Shaping a nanobody against a Lachnospiraceae toxin

A methionine at the very start of the target chain marks one edge of this binding site, which runs past a helix to a proline-rich loop. The target is a toxin from Lachnospiraceae, or possibly one domain of it.

Target sequence: MDIKLSKAEVSRFLAEMNRILEDENFNIDTNFRLIKSTKEEIEYSTPFTLIDLDFDIFDVVNELKSLEVNHYSEAKLDEDDPNPPILLVFSKIIGGKEIYIKIKCRDINNIGQVICVSFHYAKWNMQYPYK

Starting nanobody: QVQLVESGGGLVQAGGSLRLSCAASGSIDYIVLYGWYRQAPGKERELVAAIRTGDGSTYYADSVKGRFTISRDNAKNTVYLQMNSLKPEDTAVYYCAAFTLIPPGVYWGQGTQVTVSS

Co-folded model of the target and the binder:
Amino acid sequence: MDIKLSKAEVSRFLAEMNRILEDENFNIDTNFRLIKSTKEEIEYSTPFTLIDLDFDIFDVVNELKSLEVNHYSEAKLDEDDPNPPILLVFSKIIGGKEIYIKIKCRDINNIGQVICVSFHYAKWNMQYPYK
Amino acid sequence: QVQLVESGGGLVQAGGSLRLSCAASGSIDYIVLYGWYRQAPGKERELVAAIRTGDGSTYYADSVKGRFTISRDNAKNTVYLQMNSLKPEDTAVYYCAAFTLIPPGVYWGQGTQVTVSS
Repeated sequence: MDIKLSKAEVSRFLAEMNRILEDENFNIDTNFRLIKSTKEEIEYSTPFTLIDLDFDIFDVVNELKSLEVNHYSEAKLDEDDPNPPILLVFSKIIGGKEIYIKIKCRDINNIGQVICVSFHYAKWNMQYPYK
Repeated sequence: QVQLVESGGGLVQAGGSLRLSCAASGSIDYIVLYGWYRQAPGKERELVAAIRTGDGSTYYADSVKGRFTISRDNAKNTVYLQMNSLKPEDTAVYYCAAFTLIPPGVYWGQGTQVTVSS
């Protein structure tokens, strides 16, 4: 299901995400997770994309910190999660190519976590409703 | 914390109508989406309808388009599912869900049974 978030809602999500990522007590092992799922088309997978860009997990975090409302593409429900938080999809040019970035946030026992579900080369042209 | 309480389920003949209600309470200001889900015995829970709190835009599953209508009363913090032209395959437990961005989360009601007899 596609959800149309407002500019204000996207801005609030980015502010909350950056509150977690920029906290002086930020811990990569507890406050962040990067999902490295394999895909049928390996060239549009997160593992392939990270190797091709020569990115580590901290490079991914830095790219998330620089996301802006104009990078927002869409929101959707996470059908694979039994308690499906809203997923936000962003895209930006990195290394000359569009990168598909899918993010959700969670609050577990008052510990904020940013989960990057996807960080890979976009297979399709991305839409930017607030560009 | 968000609490959701569904009501309005029951037994109805095929072709009949029911109206489900979902009363929301607690920290409701951060809810960005309400949804109605259903789960039939032996099946996975599925999204039936949803409504945006911001602009009131709606979503319907193909199986219920033209028969079901989701609506919201902001003053009462209540979401409704009007179910018309009910079919036996609509028999399920119906759950209200609320989705938040800050803090991110999803909240579920306890469910209300809808049974459609042929």

Every structure and binding outcome here is computed, and none is measured. Numbering is sequential along each chain, with no antibody scheme. All mutations are in the nanobody, and each variant is compared with the template, the best design so far.

What does L101H do in CDR3, where leucine rests on the target's L5, E9 and I86? It brings a large predicted loss, and no reliable pose emerges. A polar ring probably suits this largely greasy patch poorly.

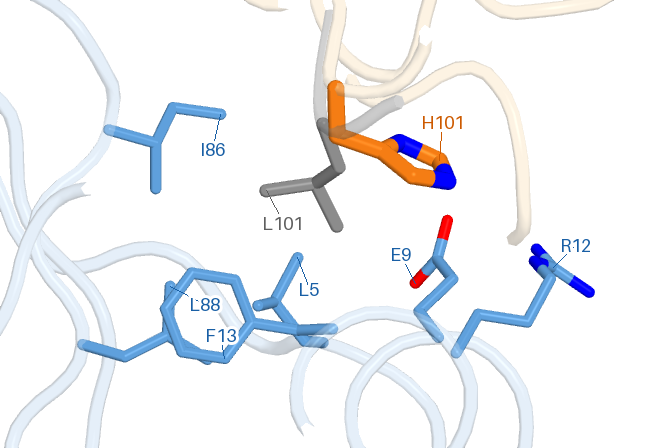
L101H overlaid on the earlier pose near target L5, E9 and I86, with the old side chain gray, the new one orange and target residues blue. Each close-up shows one of several predicted models, with close polar atoms joined by dashes; the description keeps to bonds found in a majority of the models.

How about V106P, at a CDR3 valine lying against the target's N83 and P84? The predicted gain is large, and this becomes the template. Proline keeps those contacts, while the nanobody's Y30 and V32 gain contacts with target R12 and L5. Its ring may stiffen the loop in a useful shape.

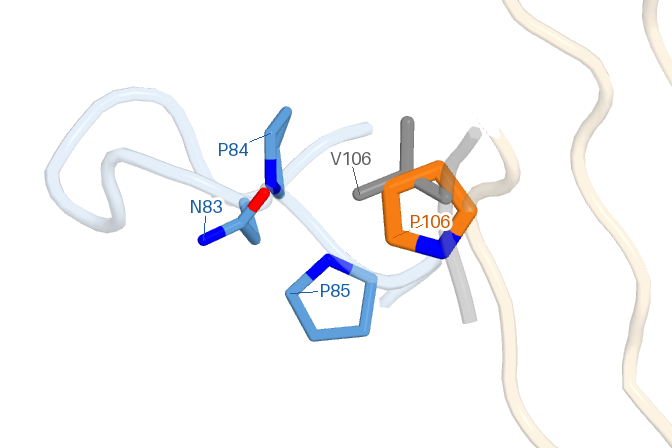
V106P beside target N83, P84 and P85.

What happens with F99Y and P104N together? In CDR3, F99 touches target L77, P84 and I86, and P104 touches target C105 and R106. The pair is predicted to bind more weakly. Y99 loses P84, while N104 hydrogen-bonds to the backbone of target I86 and C105. Those bonds may not repay the lost proline rigidity, but either mutation could be responsible.

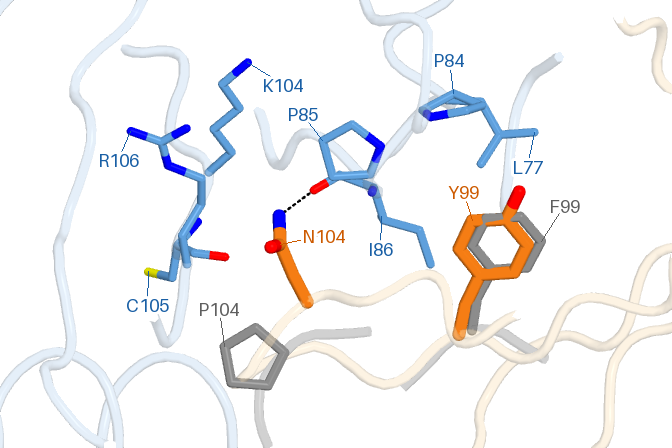
F99Y and P104N with target L77, P84, I86 and C105.

How does Y59M fare in CDR2, where tyrosine lies against the target's M1? It gives a predicted loss. Methionine still reaches M1, but the nanobody's L33 no longer does. A flat ring may hold the target's first residue in place better than a flexible chain.

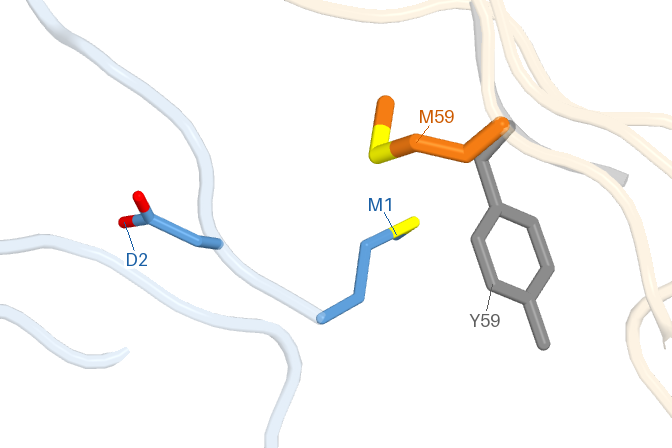
Y59M near target M1 and D2.

What comes of V32D, at a CDR1 valine touching target L5 and E9? Predicted binding falls sharply, leaving no dependable pose. A negative charge here would probably be partly buried and repelled by E9.

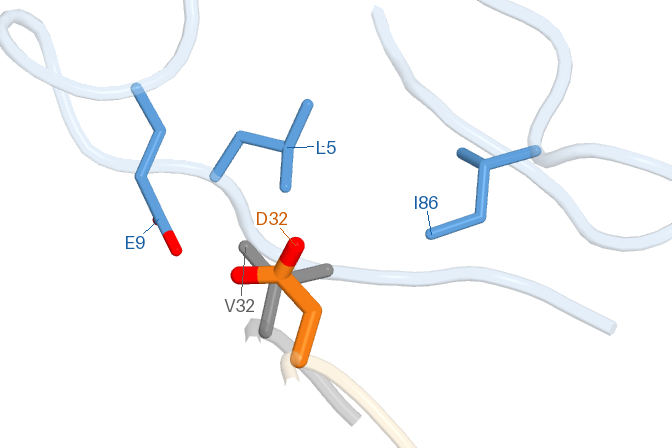
V32D with target L5, E9 and I86.

And G105H, at a CDR3 glycine that only grazes target P85? This variant is predicted to bind more tightly and takes over as the template. Histidine hydrogen-bonds to target N83 and packs against N83 and P85, while the nanobody's P104 gains a backbone hydrogen bond with target I86. A side chain here seems to engage a loop that glycine could hardly reach.

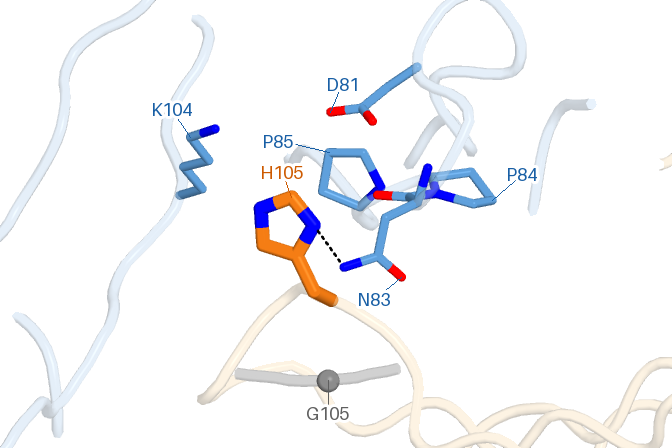
G105H near target N83 and P85, with the old binder overlaid on the new pose.

What does P103I do to a CDR3 proline that merely brushes target C105? The result is a large predicted loss. Isoleucine makes only glancing contact, and the neighboring I102 loses its hold on target F13 and C105. This proline probably matters for the shape it gives the loop.

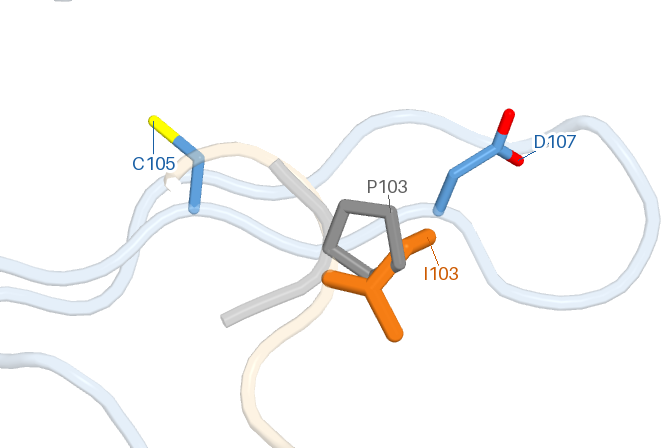
P103I near target C105 and D107.

What if P106V restores the original valine where proline now meets target N83 and P84? The variant is predicted to bind much more weakly. Valine keeps only P84, and contacts as distant as nanobody Y30 with target R12 disappear. This supports the idea that proline organizes the wider interface.

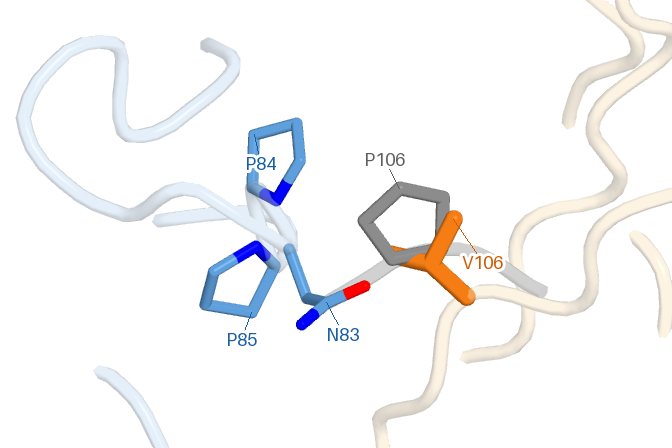
P106V beside target N83, P84 and P85.

How does R52F play out in CDR2, where arginine hydrogen-bonds to the target's K4 backbone and forms a salt bridge with E9? A large predicted loss follows. The pose shifts, and phenylalanine settles against target K4, A75 and L77. It can make neither polar interaction, and those probably fix the nanobody's position.

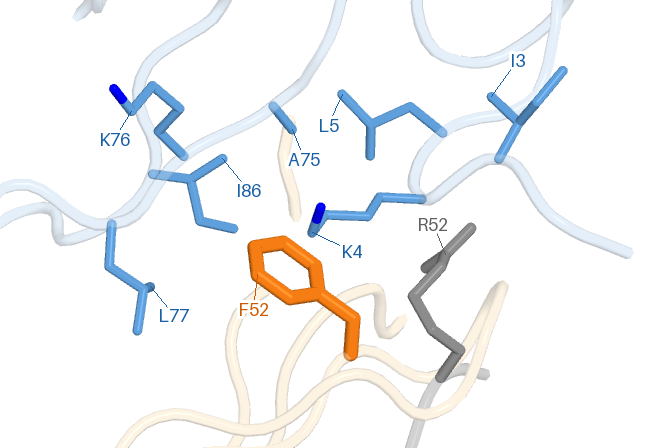
R52F with target K4, A75 and L77.

What about V32F, putting a ring where valine meets target L5 and E9? It is predicted to bind far more weakly. The ring reaches target I3, L5 and I86, but the nanobody's F99 loses I86 and its P104 loses target P85. The extra bulk appears to crowd CDR3.

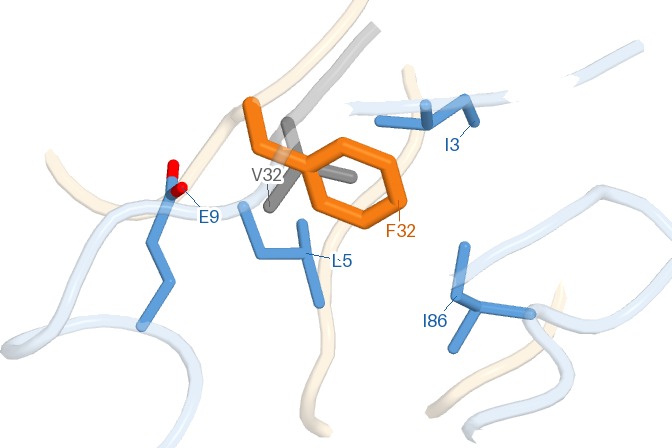
V32F among target I3, L5, E9 and I86.

What does L101I change, with leucine now nestled among target L5, E9, F13 and I86? Predicted binding stays about level, and the template stands. Isoleucine trades I86 for L88 and keeps the rest. Unlike histidine, it preserves the greasy character this patch seems to need.

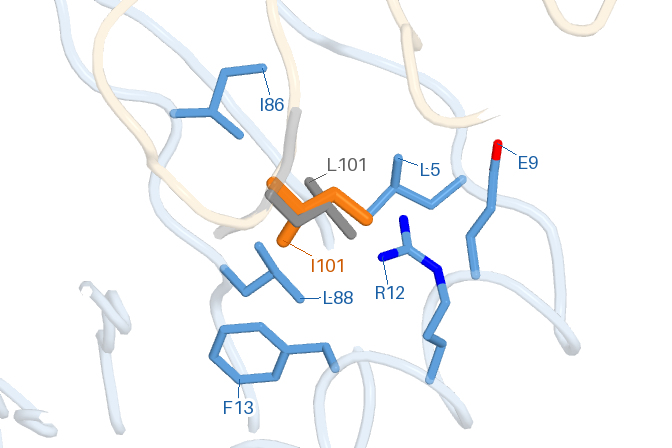
L101I among target L5, F13, I86 and L88.

What follows from P104M alone? The proline packs against target P85, K104 and R106 and shares a backbone hydrogen bond with I86. Replacing it produces a large predicted loss. Methionine only skims P85 and R106, the hydrogen bond goes, and the nanobody's L101 and I102 lose contacts too. The ring likely keeps this stretch aligned with the target.

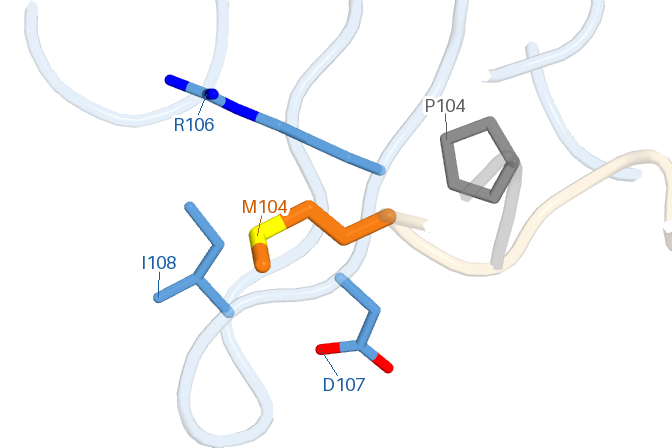
P104M near target R106 and D107, with the old binder overlaid on the new pose.

How about L33Y in CDR1, where leucine sits against target M1 and I3? The predicted loss is large, with no trustworthy pose to inspect. Tyrosine may simply be too big for the space.

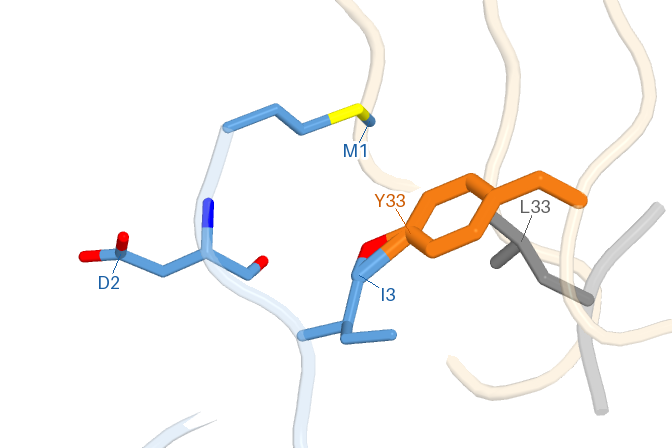
L33Y near target M1, D2 and I3.

What do Y59I and P104Y do together, replacing the tyrosine on target M1 and the proline bonded to target I86? They are predicted to bind much more weakly. I59 still touches M1, while Y104 loses the I86 bond and hydrogen-bonds to target E16. The effects cannot be separated, though both mutations remove rings that earlier variants suggest are useful.

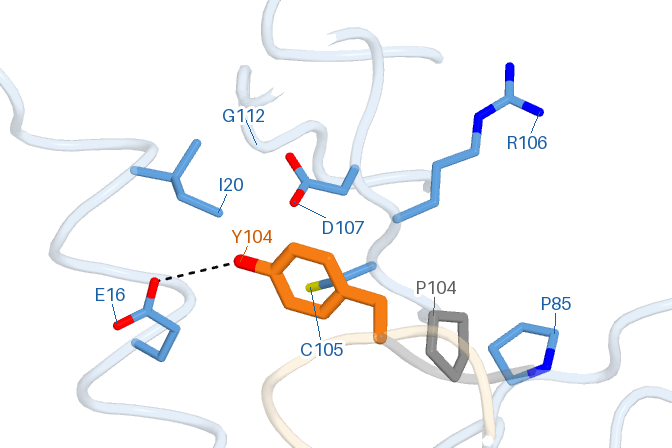
P104Y, from the variant that also carries Y59I, near target E16, C105, R106 and D107.

And F99H paired with H105E? F99 lies on target L77, P84 and I86, while H105 hydrogen-bonds to target N83 and touches P85. The pair yields a predicted gain and becomes the template. H99 keeps L77 and I86, and E105 gives up the hydrogen bonds but still touches N83 and forms a salt bridge with target R106. That charge pairing is a plausible cause, although neither mutation is tested alone.

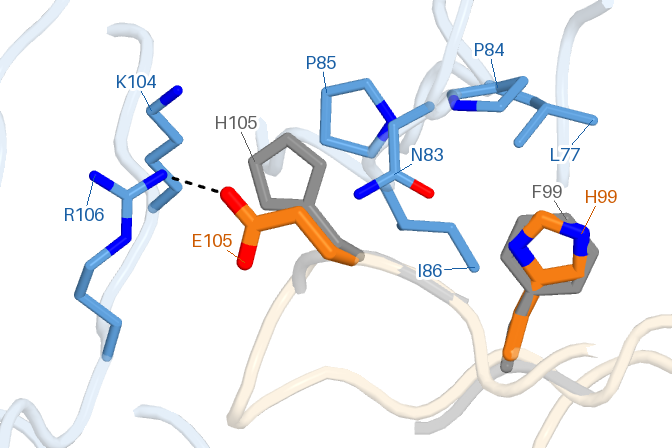
F99H and H105E with target L77, N83, I86 and R106.

What does D29G do at a CDR1 aspartate with only a faint touch on target R12? Predicted binding hardly moves, so the template is kept. Glycine makes no lasting contact, and the aspartate probably contributes little.

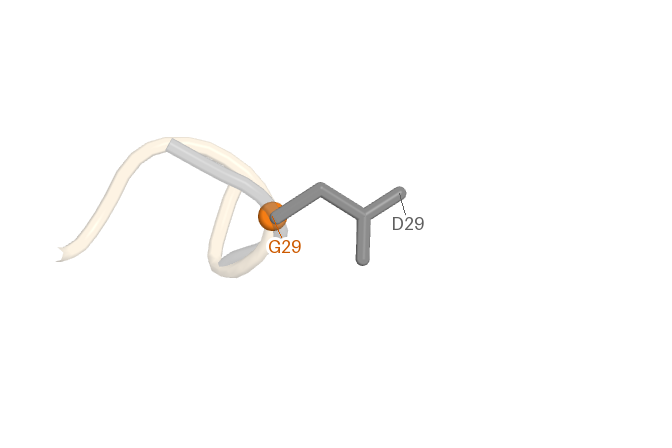
D29G, with no target residue close enough to draw.

How does Y30D fare next door, where tyrosine leans on target R12? There is no clear predicted change, and the mutation is not carried forward. Aspartate forms no stable contact despite its complementary charge, which suggests that this R12 contact is dispensable.

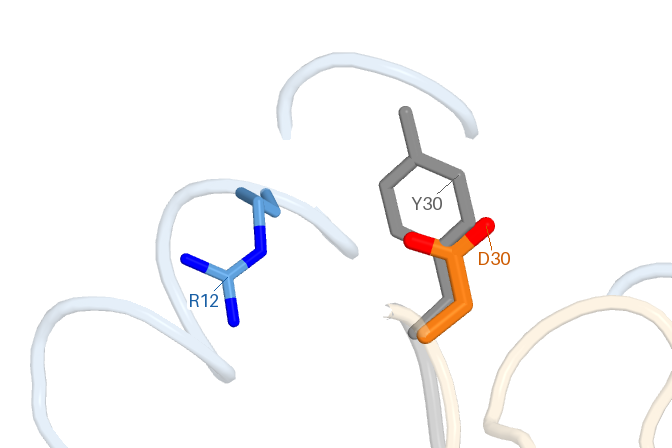
Y30D near target R12.

The best design overall carries F99H, G105E and V106P. It has a confidently modelled interface and is predicted to bind much more tightly than the starting nanobody.

Final nanobody: QVQLVESGGGLVQAGGSLRLSCAASGSIDYIVLYGWYRQAPGKERELVAAIRTGDGSTYYADSVKGRFTISRDNAKNTVYLQMNSLKPEDTAVYYCAAHTLIPPEPYWGQGTQVTVSS

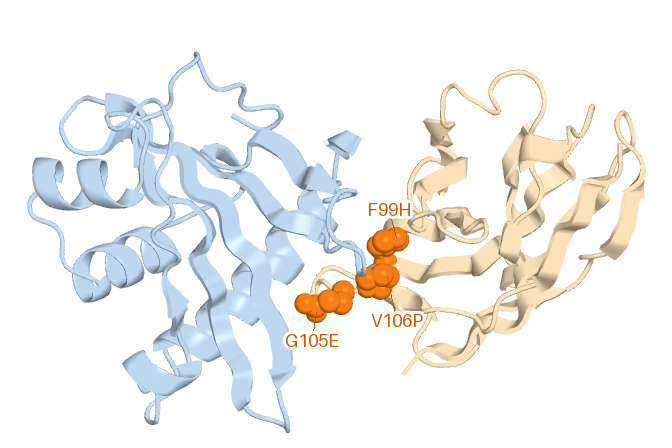
The final complex, with the target pale blue, the nanobody pale orange and side chains that differ from the start as orange spheres.

So what does this target want? The predictions favor a CDR3 held in shape by prolines at 103, 104 and 106, with leucine or isoleucine at 101 against target L5 and F13. They favor a polar side chain at 105 that reaches the target's N83, and the best combination pairs glutamate there, bridging to target R106, with histidine at 99 over target L77 and I86.

Outside CDR3, they favor the nanobody's R52 for its bonds to target K4 and E9, a small hydrophobic residue at 32, and L33 and Y59 around target M1. Positions 29 and 30 look tolerant. The changes to avoid, by these predictions, are bulky rings at 32 or 33, a negative charge at 32, histidine at 101, an aromatic in place of R52, and trading a CDR3 proline for a more flexible residue.